Student: The target is a HEAT repeat domain-containing protein from Geobacteraceae: MLREAKAAKLIEWFCKAAIRHAEAMENLQEEVSAAQVEDLDRFYAAVLREGALDLFLTLLDNEDVRVAGMAAVYAIREEPDRCREVLMRLSTTLPGLTGFRAQAALERWDSGDWNK

The starting binder is a nanobody: EVQLVESGGGVVQPGGSLRLSCAASGFTFSTNELYWYRQAAGIERELIAAITTLGVTFYVDSVKGRFTISRDNSENTMYLQMNSLRAEDTGLYYCARTPPNSTSREWYALRVYSWGQGTLVTVSS

Where do they meet?

Tutor: Mostly on the target's helices. Numbering each chain sequentially, the binder's CDR2 covers target F100 and E107, while CDR3 reaches target M25, V73, R101 and W114. All structures and binding effects here are computed predictions, not measurements.

Student: How does E33K alter the way the binder recognises the target?

Tutor: Predicted recognition worsens. In CDR1, E33 rests against target A104, while the lysine variant cannot be reliably placed. A positive charge may sit poorly near target R101 and R108.

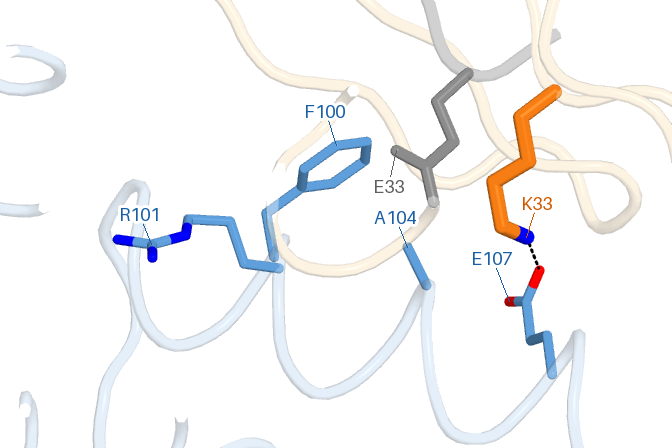
E33K near target F100, R101, A104 and E107, with the old side chain gray, the new one orange and target residues blue. These views use one predicted model apiece and draw its polar contacts as dashes; the description keeps to bonds found in a majority of the models.

Student: Should Y35K, A50R and L54P go into affinity maturation?

Tutor: No, they severely undermine predicted binding, leaving no dependable pose. Originally, Y35 and A50 touch target F100, Y35 hydrogen-bonds to target R101, and L54's backbone bonds to target E107. Charges beside an aromatic ring or proline's missing amide hydrogen could be responsible.

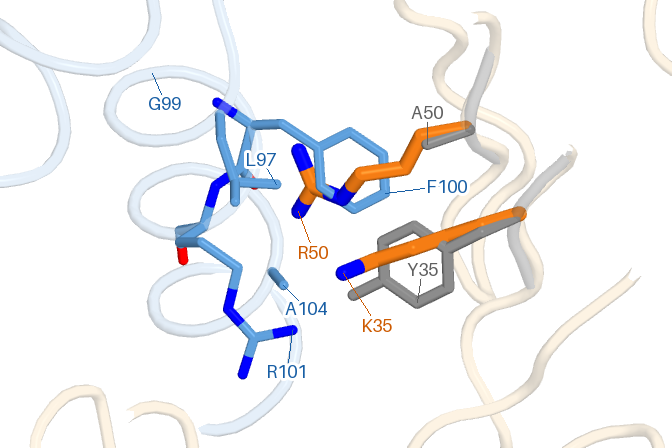
A50R and Y35K laid onto the earlier pose, near target L97, F100 and R101.

Student: Do F58A, Y108F and L110P together hurt or help?

Tutor: They hurt predicted binding. Binder residue 108 leaves target G69, M70 and V73 for A22, E26 and R66. The proline loses target M25, the alanine trades target G96 for L97, and two CDR2 bonds to target E107 disappear. No single change can be blamed.

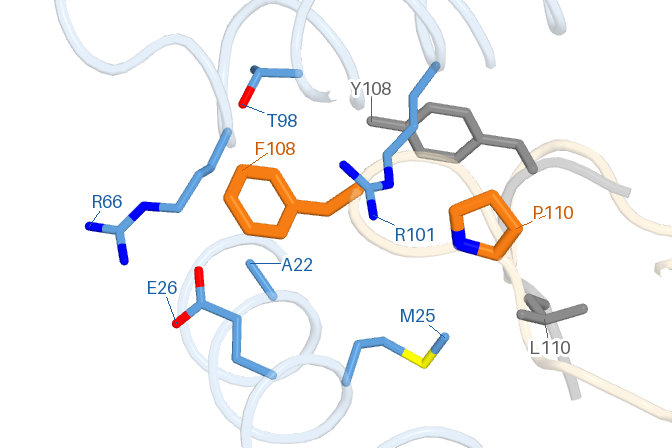
Y108F and L110P near target M25, E26, R66 and R101, with the old binder laid onto the new pose.

Student: Do Y35Q, F58Y and T103S make the association less stable?

Tutor: No, modelled stability is about the same. The glutamine gives up target F100 and R101, and binder E33 loses target A104. The new tyrosine adds target L97, perhaps compensating, while the serine only grazes the target.

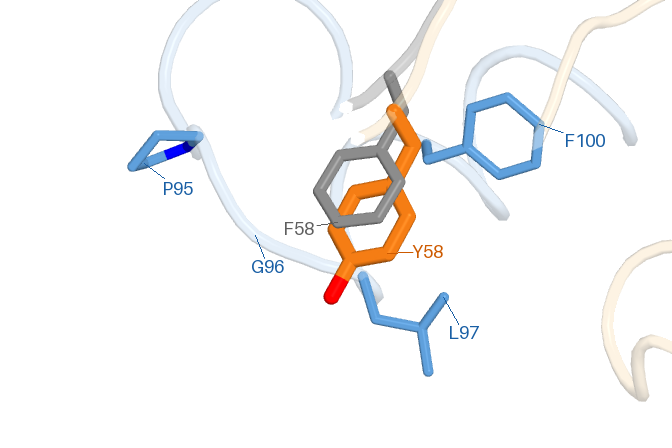
F58Y beside target G96, L97 and F100.

Student: Will Y35M with S104L let the binder engage more strongly?

Tutor: No, less strongly, by prediction. The leucine exchanges target W114 for I76, A105 and R108, and the methionine makes no lasting contact. The previous trial tolerates losing Y35's contacts, so the cost may lie in binder T53 and L54 losing their bonds to target E107.

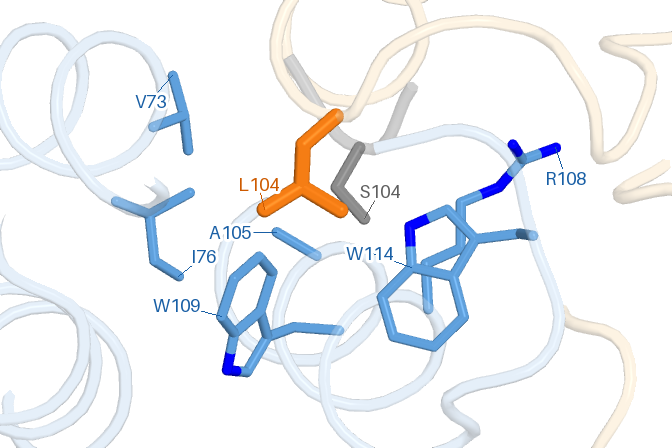
S104L among target I76, A105, R108 and W114.

Student: Should the S104T variant bind worse than the working design, which is still the starting sequence?

Tutor: No, it is expected to bind about the same. Threonine keeps target W114 and adds V73 and A105, without evident benefit.

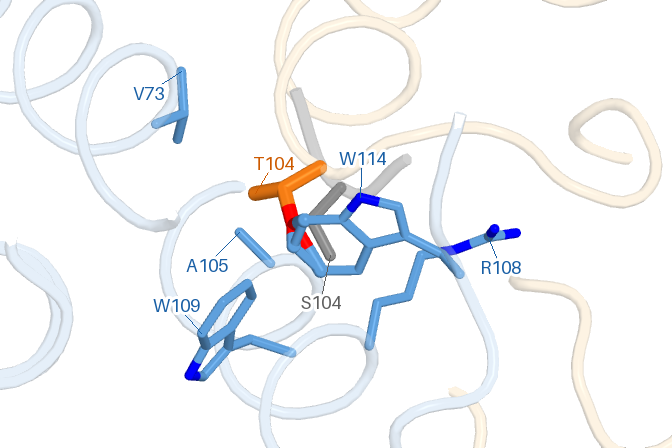
S104T near target V73, A105 and W114.

Student: How does R105K alter recognition?

Tutor: Predicted recognition is unchanged. This CDR3 lysine keeps target Y74, loses V73 and forms a salt bridge with D41, possibly an even trade.

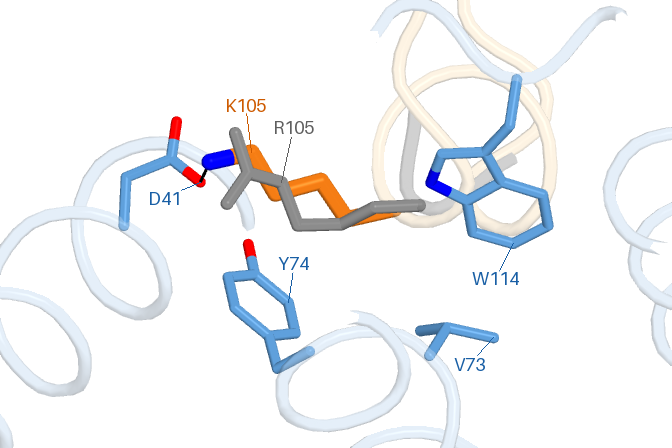
R105K near target D41, V73 and Y74.

Student: Are A50F and R111Y worth taking into maturation?

Tutor: No, predicted binding falls sharply, and the pose becomes uncertain. Binder A50 lies against target F100, whereas binder R111 only brushes target A34. Both trials that enlarge A50 fare badly, suggesting crowding, though neither isolates it.

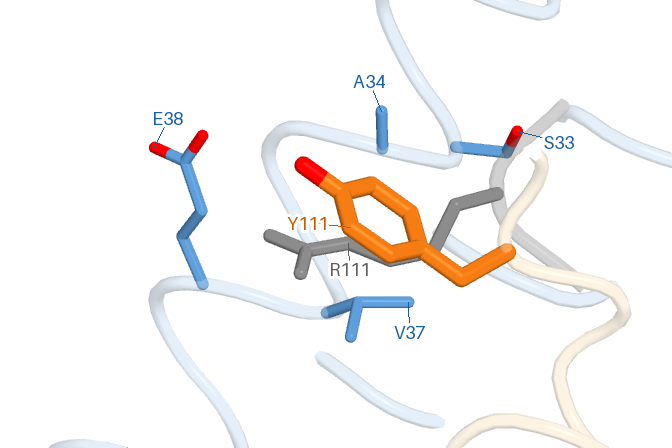
R111Y near target A34, V37 and E38.

Student: Does T53D with L110N help or hurt?

Tutor: The pair hurts computed binding. The aspartate swaps a hydrogen bond to target E107 for a salt bridge to R108, and binder T52 also loses E107, perhaps through repulsion between the acids. The polar asparagine keeps target M25 but loses R101.

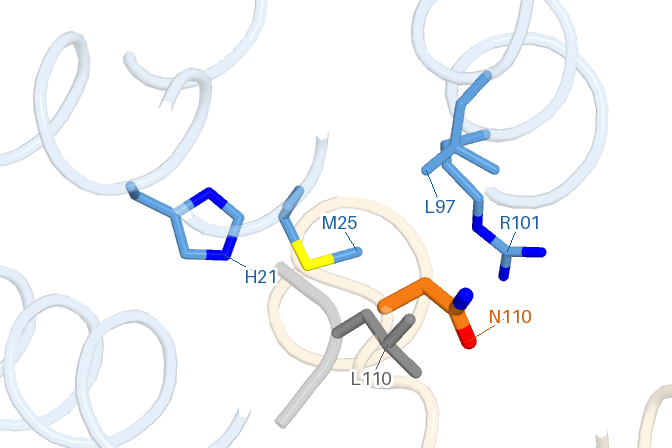
L110N near target M25, L97 and R101.

Student: Do I51L and W107D destabilise the association?

Tutor: No, predicted stability is similar. Binder residue 51 hardly reaches target F100 either way. The aspartate loses tryptophan's backbone bond to target R101 but forms a salt bridge with R108, to which binder S102 now bonds too. The large ring appears replaceable.

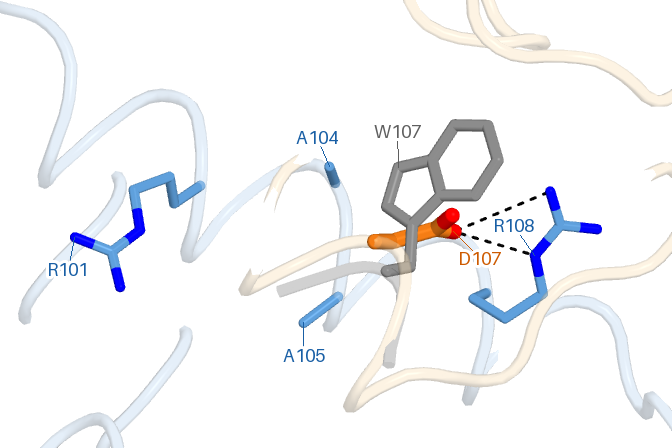
W107D near target R101, A104 and R108.

Student: Will L54F with S104W strengthen engagement?

Tutor: No, modelled engagement is about as strong. The phenylalanine preserves leucine's packing and backbone bond with target E107. The tryptophan extends beyond target W114 to V73, Y74 and R77, so wider contact need not mean improvement.

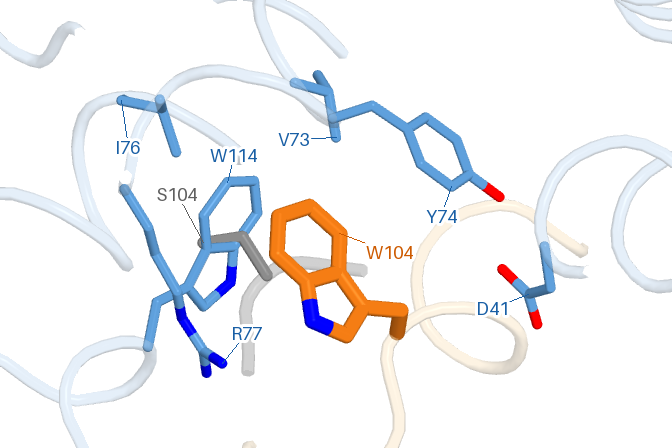
S104W near target V73, Y74, R77 and W114, with the old binder laid onto the new pose.

Student: Should a variant with T52F, T103L and R111M bind worse?

Tutor: Yes, far worse in the prediction, with no trustworthy pose. Binder T103 and R111 have little contact to lose, but T52 touches target F100 and hydrogen-bonds to E107. Replacing its hydroxyl with a bulky ring is the likeliest cause.

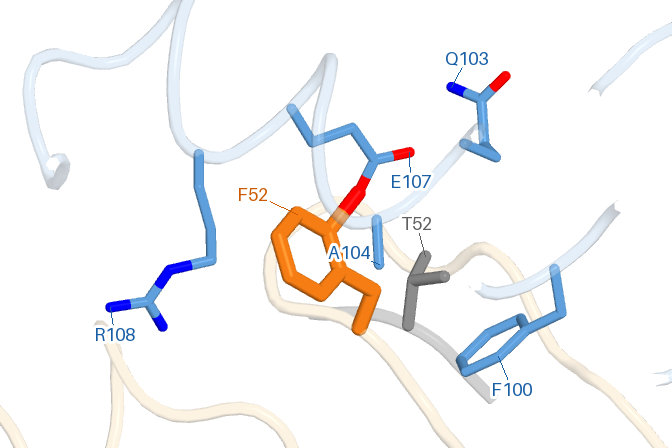
T52F among target F100, A104 and E107.

Student: What do T31R and A109F do to recognition?

Tutor: Predicted recognition improves, and this becomes the working design. In CDR1, the arginine trades a backbone bond to target R108 for a salt bridge with target D113. In CDR3, where alanine scarcely reaches the surface, phenylalanine settles against target H21, V37, M70 and Y74, plausibly filling a largely hydrophobic hollow. Either change could supply the gain.

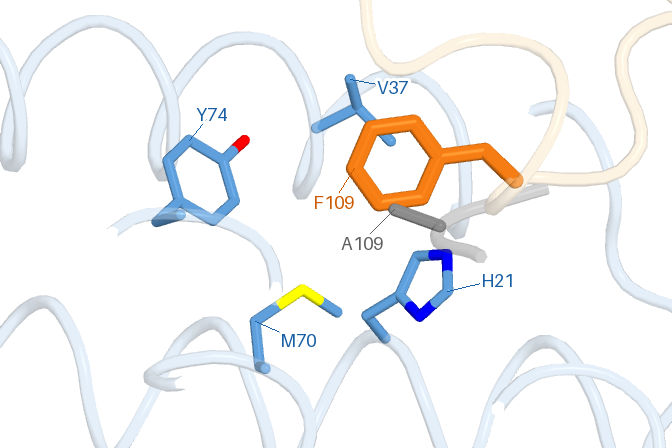
A109F among target H21, V37, M70 and Y74.

Student: Should S102A, S104P and Y113D go into maturation?

Tutor: Yes, they greatly boost predicted binding, and all join the working design. Binder S104 has no stable contact after the previous trial, whereas proline nestles against target A105, R108, W109 and W114, and may stiffen CDR3. The alanine gains a backbone bond to target R108, and binder Y108 packs more widely. Binder position 113 stays off the interface. Credit belongs to the set.

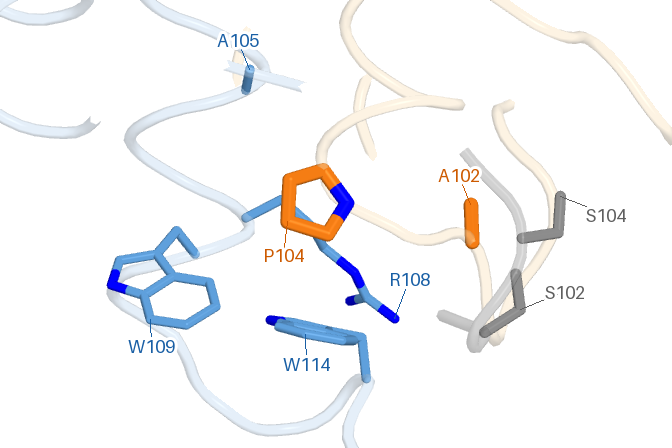
S104P and S102A near target A105, R108, W109 and W114, with the old binder laid onto the new pose.

Student: Does W107A hurt or help?

Tutor: It helps predicted binding and is carried forward. Alanine keeps target A104 but releases R108, which gains a salt bridge from binder E33 and backbone bonds from binder R31 and P99. Removing the ring probably lets those polar partners reach the arginine.

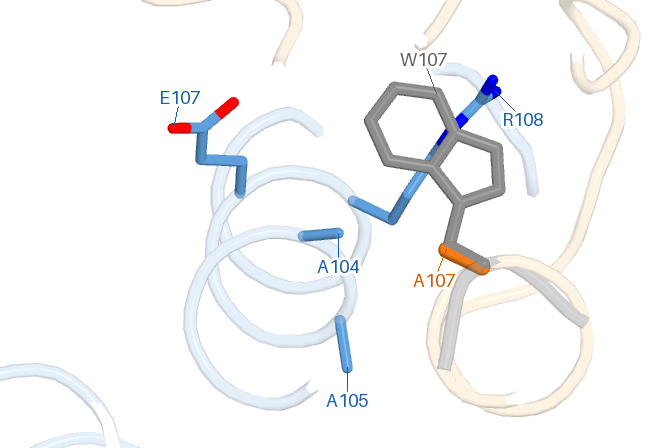
W107A beside target A104 and R108.

Student: Does L54V make the association less stable?

Tutor: No, computed stability is about the same. Valine still touches target E107, though the backbone bond is lost. The working design keeps leucine.

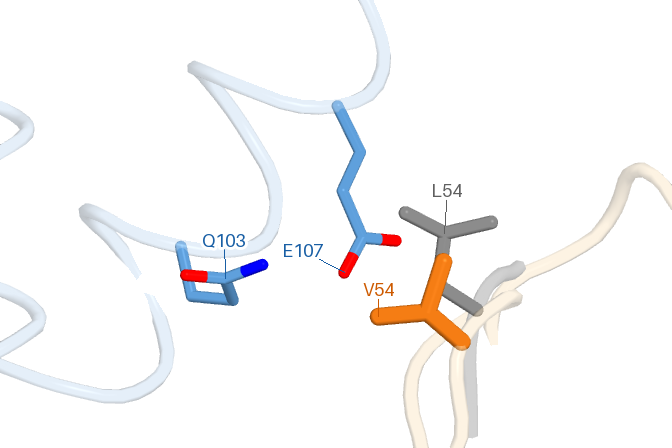
L54V near target Q103 and E107.

Student: Which design ranks best overall?

Tutor: The one carrying T31R, S102A, S104P, W107A, A109F and Y113D. It has a confidently modelled interface and is predicted to bind far better than the start: EVQLVESGGGVVQPGGSLRLSCAASGFTFSRNELYWYRQAAGIERELIAAITTLGVTFYVDSVKGRFTISRDNSENTMYLQMNSLRAEDTGLYYCARTPPNATPREAYFLRVDSWGQGTLVTVSS

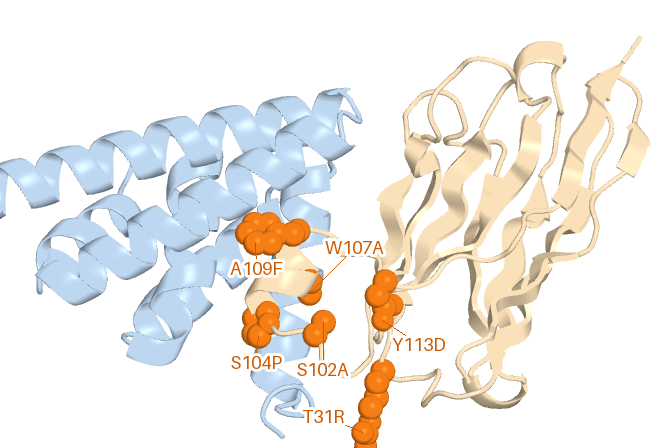
The final complex, with the target pale blue, the binder pale orange and side chains that differ from the start as orange spheres.

Student: What does this target want from a binder?

Tutor: The predictions favor nonpolar packing from CDR3: aromatic Y108 and F109 around target M70, L110 against target M25, and P104 beside target W109 and W114. They favor a small residue at binder position 107, leaving target R108 accessible to binder E33 and the backbone. Binder R31 and R105 pair with target D113 and D41, respectively.

In CDR2, they favor a small A50 against target F100, and hydroxyls at binder T52 and T53 for target E107. They argue against lysine at binder position 33 and, less certainly because those changes come in groups, against bulk at 50 or 52, an acid at 53, and proline at 54 or 110.